# Reshaping a nanobody against a Staphylococcus peptidase

The target is a peptidase from Staphylococcus: MSRLTKLNQSLKEKHLEAVVILSDYNRRYLSGFTGTSGALIITESKQLLITDFRYIEQATSQAPDFTIIKQQGALIDEVKQQLEQLNVQNVGFEGDLVSYDTYLQLSKSYISLISISGLVEQIREVKDESEIAIIQKSC

The starting nanobody, numbered sequentially rather than by an antibody scheme: EVQLVESGGGLVQPGGSLRLSCVGSGRMDLVDVMGWYRQAPGQEPEFLARINGNGYASYADSVKGRFTISRDLAKSTVYLQMDYLKPEDTAVYYCNANYVFRSDEAWGQGTQVTVSS

The two are predicted to dock like this:
């Protein structure tokens, strides 16, 4: 069972329509993309990878299961625009890994943001307690 | 810590209405999304509705059109208005609060709703 299939099953159990992945480790783990900037939006039917002009060719090669979206401005603004286009309201996010400033930037009035920190850990099949990272700075 | 207390449950006839209340106390500044779940005897818990801090709500298909979630931020209270109640709505109803930066949730003690003729 693929990592994305396991994630989507867990999202259904939590009544989430989408999840946004911003951390470097989880982005790489779920997509294969090793670039230093980007976000994933994963729904039952769509897998989006948002990144800037530097990484479009790399992301296309590394993340064949994802639709690559080129940022037209700031990363978080593009994430919000894509969530709006997907017409989703219940959205998971990495509550223990993102900064307060990132949470505020991601917030929209019609979106319910639900922390999924334990869910991401369950998807990781390789035990690596030493690599847990907490991102506390703004983007 | 957040504490949640539900009220407003009771016995009602089919087709009737009830309004549940959930009053929150403590660190409510750590919570944004609140919701309602129910569990009938011998069944898995069922998600019913969610509402965020801006008042936007979403519903499970099973209750859409009959149930309305709302909140009063000044009173730290979330409501569930239940209309056109059916015997199948008989359950214990739980209020739930999601911490913004933690994966754990706060739960109320539950309030019994019984729909019978």
């Amino acid at each position: 069972m693929s990592r994305l299939t396991k994630l989507n099953q867990s999202l259904k159990e939590k009544h989430l329509e989408a999840v946004v992945i911003l951390s470097d480790y989880n982005r790489r783990y779920l997509s294969g993309f090793t670039g230093t900037s980007g976000a994933l939006i994963i729904t039952e039917s769509k897998q989006l990878l948002i990144t800037d002009f530097r990484y479009i060719e790399q992301a296309t090669s590394q993340a064949p299961d994802f639709t690559i979206i080129k940022q037209q401005g700031a990363l978080i603004d593009e994430v919000k625009q894509q969530l709006e286009q997907l017409n989703v309201q219940n959205v998971g996010f990495e509550g223990d890994l993102v900064s307060y400033d990132t949470y505020l930037q991601l917030s929209k009035s019609y979106i319910s943001l639900i922390s999924i920190s334990g869910l991401v850990e369950q998807i990781r099949e390789v035990k690596d307690e030493s690599e847990i990272a907490i991102i506390q700075k703004s983007c | 810590e957040v504490q949640l207390v539900e009220s407003g449950g009771g016995l009602v006839q089919p087709g009737g209405s009830l309004r549940l209340s959930c009053v929150g106390s403590g660190r409510m500044d750590l919570v944004d999304v609140m919701g309602w779940y129910r569990q009938a005897p011998g069944q898995e818990p069922e998600f019913l509705a969610r509402i965020n801090g801006n008042g936007y709500a979403s519903y499970a298909d099973s209750v859409k059109g009959r149930f309305t979630i709302s909140r009063d931020l000044a009173k730290s209270t979330v409501y569930l208005q239940m209309d056109y109640l059916k015997p199948e709505d008989t359950a214990v109803y739980y209020c739930n609060a999601n911490y913004v930066f933690r994966s754990d949730e706060a739960w109320g003690q539950g309030t019994q709703v019984t729909v019978s003729s």

All structures and binding changes here are a computational model's predictions, not observations.

## The three binding loops

The first mutant is D32P/N52W/Y99P. The nanobody's D32 (CDR1) and Y99 (CDR3) only graze the target's Y103 and S115, respectively, while N52 (CDR2) hydrogen bonds to the backbone of target S109 and I111 and rests against S112. By the model, this mutant is far less likely to bind, and it has no reliable pose. Tryptophan may be too bulky for asparagine's niche, or the prolines may distort their loops.

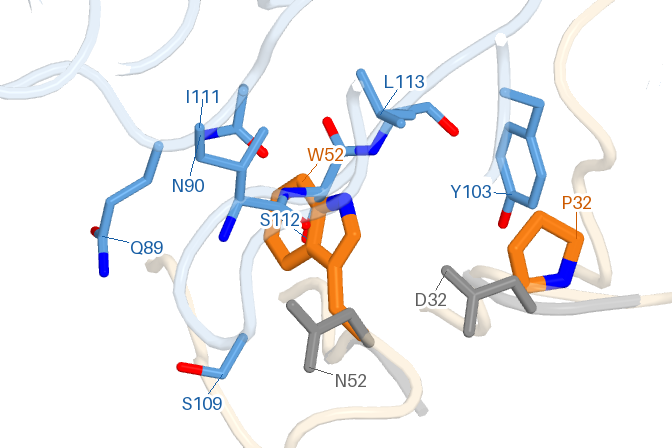
N52W and D32P, overlaid on the earlier pose near target Y103, S109, I111 and S112, with old side chains gray, new ones orange and target residues blue. Throughout, dashed lines are the polar contacts of just the one model drawn; the text goes by what most predictions agree on, which may be fewer bonds.

G53R replaces a CDR2 glycine that has no lasting contact with the target. The score is essentially unchanged, so the starting design stays. The arginine finds no steady partner either. Elsewhere, binder D32 and Y56 gain hydrogen bonds to target Y103 and Q89, respectively, while binder N52 slips off target S112.

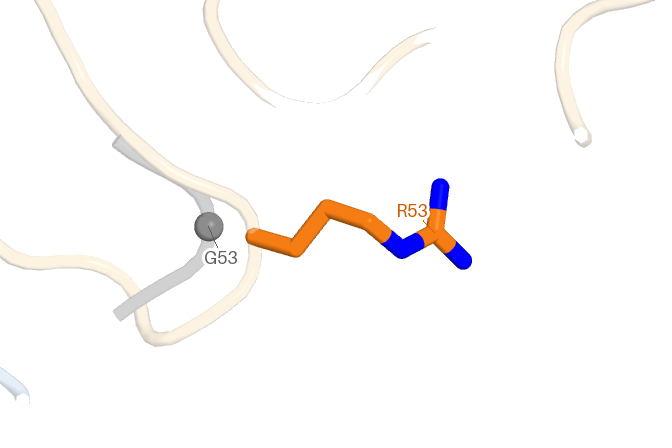
G53R, with no target residue close enough to draw.

Y56I/N98L/F101Y alters three packing residues: Y56 lies against target S109 and Y110, N98 against I114, and F101 against Y100 and Y103. The mutant is far inferior by the score. The model cannot place it with confidence, so even these conservative-looking replacements cannot be judged separately.

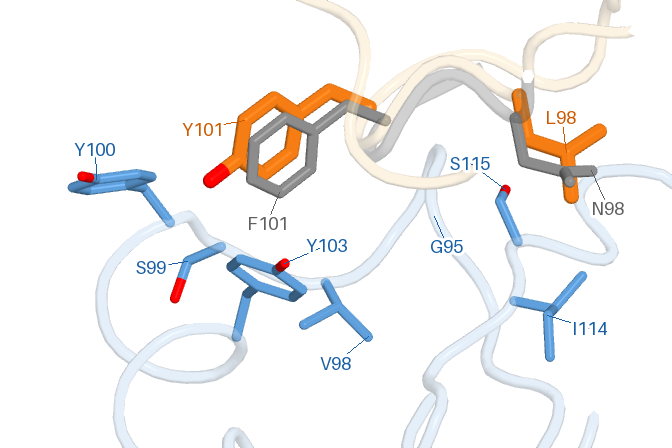
F101Y and N98L near target Y100, Y103 and I114.

In V33L/A57T/S58N, the original V33 nestles against target S112 and I114, A57 brushes Q89, and S58 hydrogen bonds to N90. Binding becomes far less likely, by the model, and no dependable pose emerges. All three side chains grow, so crowding is a plausible cause.

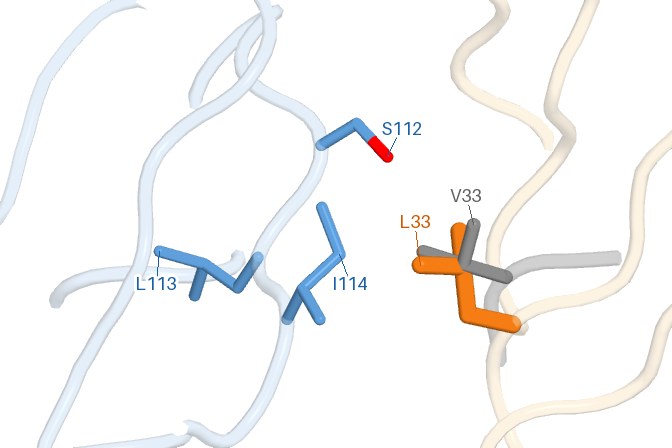
V33L beside target S112, L113 and I114.

## Around the target's Y103 and N90

D32T changes only the aspartate that skims target Y103. This mutant is far superior by the score and becomes the best design so far. T32 hydrogen bonds to target Y103, packs against it, and also bonds to the backbone of L113. Threonine probably fits because its hydroxyl can both donate and accept hydrogen bonds, while its methyl offers a nonpolar surface without a charge to bury. Elsewhere, the backbone of binder A57 gains a bond to target Q89, and binder F101 leaves target Y103.

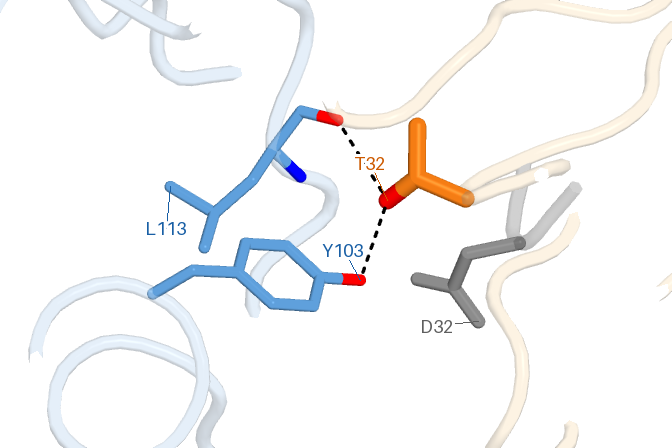
D32T with target Y103 and L113.

T32H/N98D/Y99N replaces that threonine, along with N98, which sits against target I114, and Y99, which hardly reaches S115. The model rates it far less likely to bind and gives no trustworthy pose. Histidine may not reproduce threonine's compact fit, and a charge beside the target's isoleucine could also be costly.

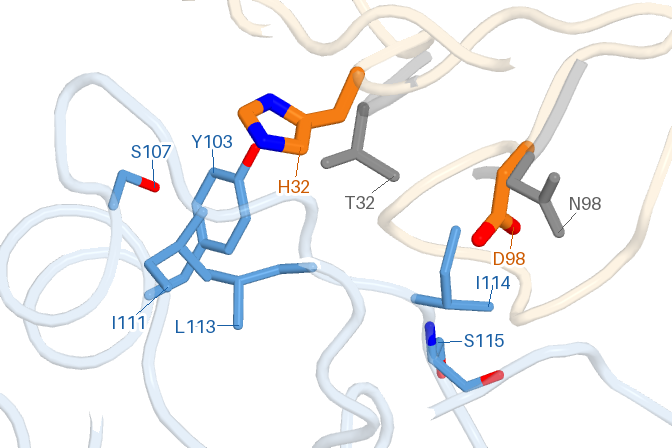
T32H and N98D, overlaid on the earlier pose near target Y103, L113 and I114.

Next comes R50N/A57G/V100I. Binder R50 hydrogen bonds to target N90 and the backbone of K14 and H15, and leans on I114. The backbone of binder A57 bonds to target Q89, and V100 touches target Y103. The mutant is superior by the score, and all three replacements carry forward. N50 keeps only the bond to target N90, while G57 and I100 preserve their predecessors' contacts. Contacts alone do not explain the gain, though the arginine's extra bonds appear dispensable here.

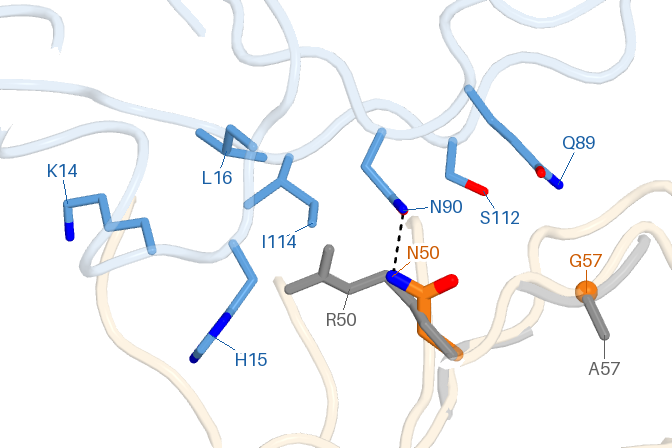
R50N and A57G near target K14, H15, Q89 and N90.

## CDR3 and the target's Y100

I100W puts a large aromatic where the binder's isoleucine meets target Y103. By the model, it is less likely to bind than the best design so far. W100 reaches both target Y100 and Y103, but its neighbor F101 loses its packing on target Y100 while gaining a backbone bond to D96. The tryptophan may be displacing a useful neighbor.

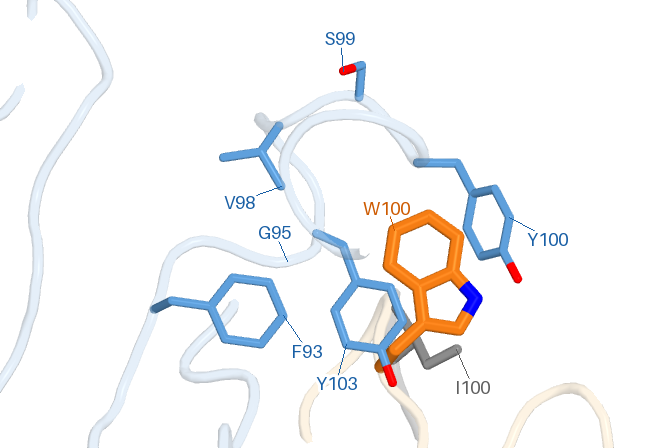
I100W near target F93, Y100 and Y103.

V33S/N52S/F101I shrinks three side chains. V33 contacts target S112 and I114, N52 touches S112 and here bonds to the backbone of Y110 and I111, and F101 lies on target Y100. The score marks this mutant as far inferior, and its pose is uncertain. Trimming all three could leave gaps across the interface.

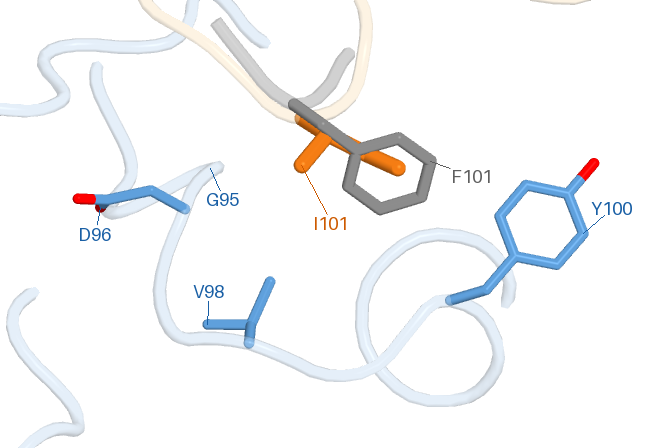
F101I, overlaid on the earlier pose near target D96 and Y100.

G57S/F101D changes the glycine whose backbone bonds to target Q89 and the phenylalanine resting on target Y100. The result is far less likely to bind, by the model. S57 keeps the backbone bond, while D101 loses the tyrosine contact and bonds through its backbone to target S117. Trading aromatic packing for a negative charge near target D96 is the likelier problem, although the serine may contribute.

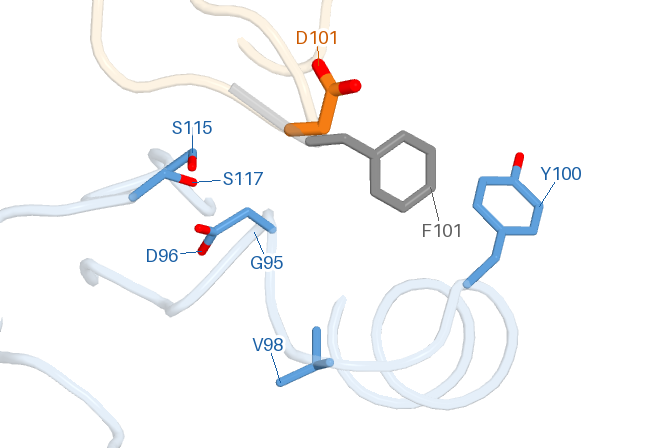
F101D near target D96, Y100 and S117.

## CDR2 and the target's stretch from S109 to S117

G53R/R102N pairs the arginine tried earlier, at a glycine still without steady contacts, with a replacement of R102, which grazes target S115 and S117. The model finds it more likely to bind, making it the best design so far. R53 now hydrogen bonds to target Y100 and packs against Y103, and the backbone of N102 bonds to target S115. Binder F101 gains a backbone bond to target D96, while binder N98 and S103 lose packing on target I114 and I116, respectively. G53R alone was neutral in the starting design, so the gain may reflect R102N, the intervening replacements, or their combination with R53.

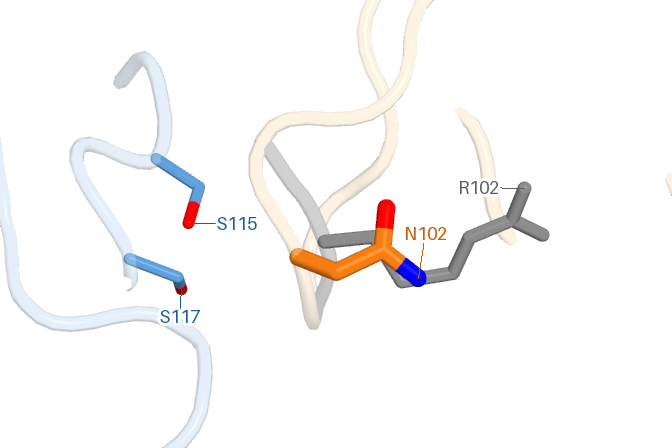
R102N beside target S115 and S117.

In S58M/N102D, the outgoing serine touches target Q89 and hydrogen bonds to N90, and the asparagine's backbone bonds to target S115. This pair is far inferior by the score. M58 merely rests against target N90, and D102 only skims S115 and S117. Losing both hydrogen bonds probably outweighs a new contact between binder N52 and target I111.

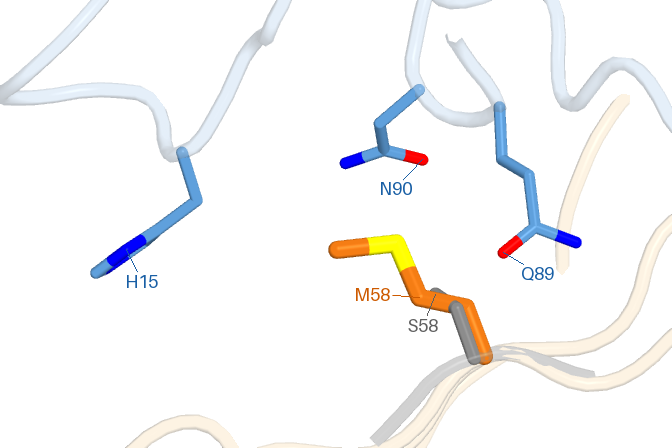
S58M near target H15, Q89 and N90.

N52G/I100L removes the side chain that bonds to the backbone of target S109 and I111, and reshapes the one now touching target Y100 and Y103. By the model, binding is far less likely, with no convincing pose. Glycine cannot supply asparagine's side-chain bonds, but leucine's different branching could matter too.

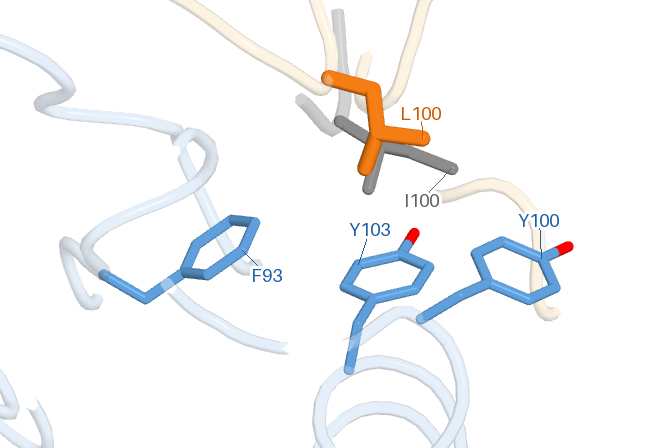
I100L near target F93, Y100 and Y103.

With N50S/R53Y, the residues replaced are N50, bonded to target N90, and R53, bonded to target Y100 and lying against Y103. The mutant comes out inferior by the score. Y53 keeps both of the arginine's contacts and adds target L104, whereas S50 loses its bond and just brushes target S112. Binder F47, G57 and S58 also lose their links to target H15, Q89 and N90, respectively. The shorter serine may loosen this whole edge, though it is not tested alone.

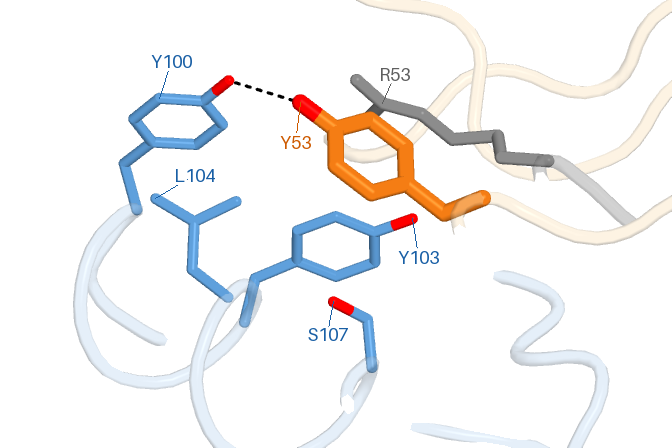
R53Y near target Y100, Y103 and L104.

## Target Y110 and the CDR3 contacts

Y56W/N102L swaps the tyrosine spanning target S109 and Y110, and the asparagine whose backbone bonds to target S115. The model judges it less likely to bind. W56 retains only target Y110, L102 loses the backbone bond, and binder R53 no longer bonds to target Y100. New CDR3 contacts with target I116 and S117 apparently fail to compensate.

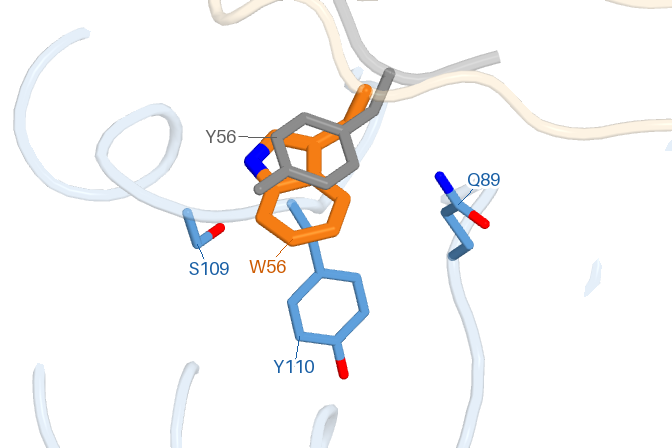
Y56W near target Q89, S109 and Y110.

F101D/N102D targets adjacent CDR3 residues: F101 packs against target Y100 and bonds backbone to backbone with D96, while N102's backbone bonds to S115. By the score it is far inferior, and the model settles on no clear pose. Two carboxylates near target D96 may be repelled, and the aromatic ring is gone as well.

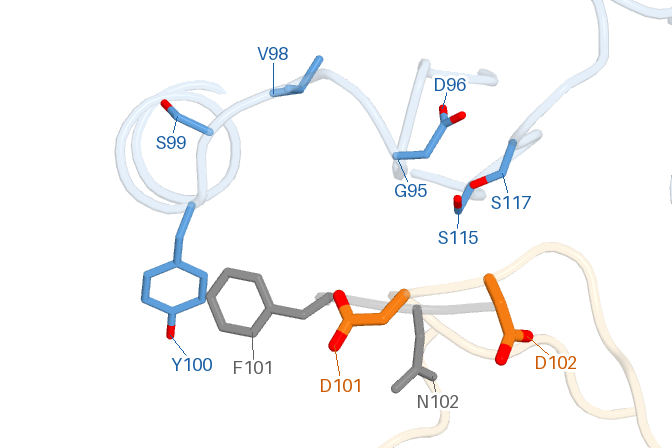
F101D and N102D near target D96, Y100 and S115.

V33F/Y56R/F101E replaces V33, against target S112 and I114, Y56, against S109 and Y110, and F101, against Y100. This mutant is far less likely to bind, by the model, and cannot be placed reliably. Phenylalanine may overfill valine's space, while two aromatic contacts give way to charged side chains.

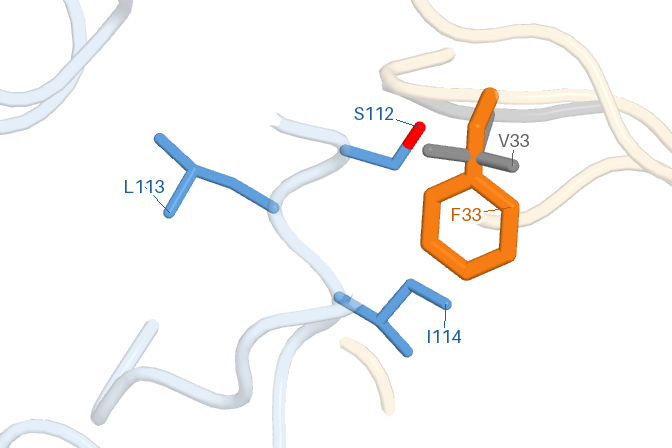
V33F, overlaid on the earlier pose beside target S112, L113 and I114.

Y56N changes only the tyrosine lying across target S109 and Y110. It is inferior by the score. N56 holds on to target Y110 but loses S109, although binder N50 gains a hydrogen bond to target S112. Since tryptophan also lost S109, tyrosine's particular shape may be what spans both residues.

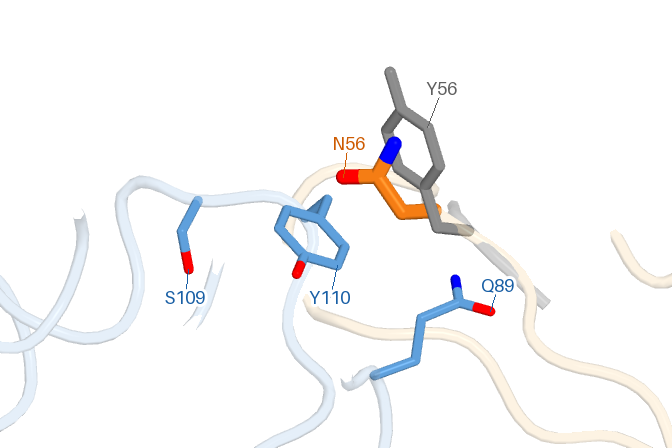
Y56N near target Q89, S109 and Y110.

## The whole interface

The best design overall carries D32T/R50N/G53R/A57G/V100I/R102N. It is far superior to the start by the score, and its predicted interface is confident.

Its sequence is: EVQLVESGGGLVQPGGSLRLSCVGSGRMDLVTVMGWYRQAPGQEPEFLANINRNGYGSYADSVKGRFTISRDLAKSTVYLQMDYLKPEDTAVYYCNANYIFNSDEAWGQGTQVTVSS

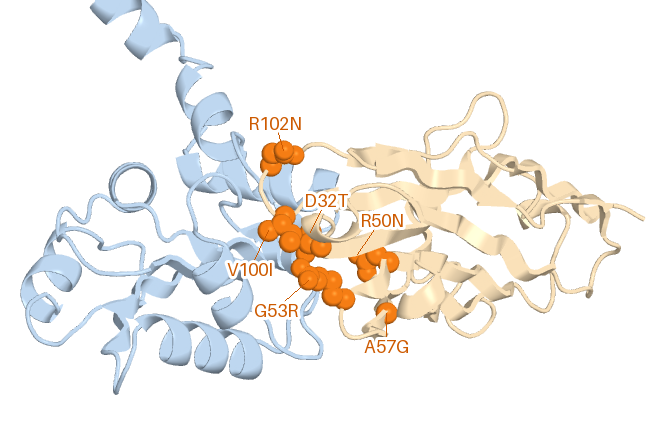
The final complex, with the target pale blue, the binder pale orange, and side chains that differ from the start as orange spheres.

The predictions favor a binder that covers the target's Y100 and Y103. Threonine at binder position 32 is the clearest single gain, linking target Y103 to the L113 backbone. Isoleucine at binder 100 and phenylalanine at 101 supply nonpolar packing, and arginine at 53 adds a hydrogen bond.

Along the target's S109 to S117 stretch, the favored binder has a compact valine at 33, an asparagine at 52 that bonds to the target backbone, and tyrosine at 56, with N102 and S103 adding hydrogen bonds at the far end. Toward target Q89 and N90, it uses the small residues N50, G57 and S58, with framework F47 against target H15.

The predictions disfavor tryptophan at binder 100 and asparagine at 56, each tested alone. Every mutant that adds an acidic residue to CDR3, or replaces binder V33, N52, S58 or F101, also fares far worse. Those replacements always came with others, so they are reasons for caution rather than verdicts on single residues.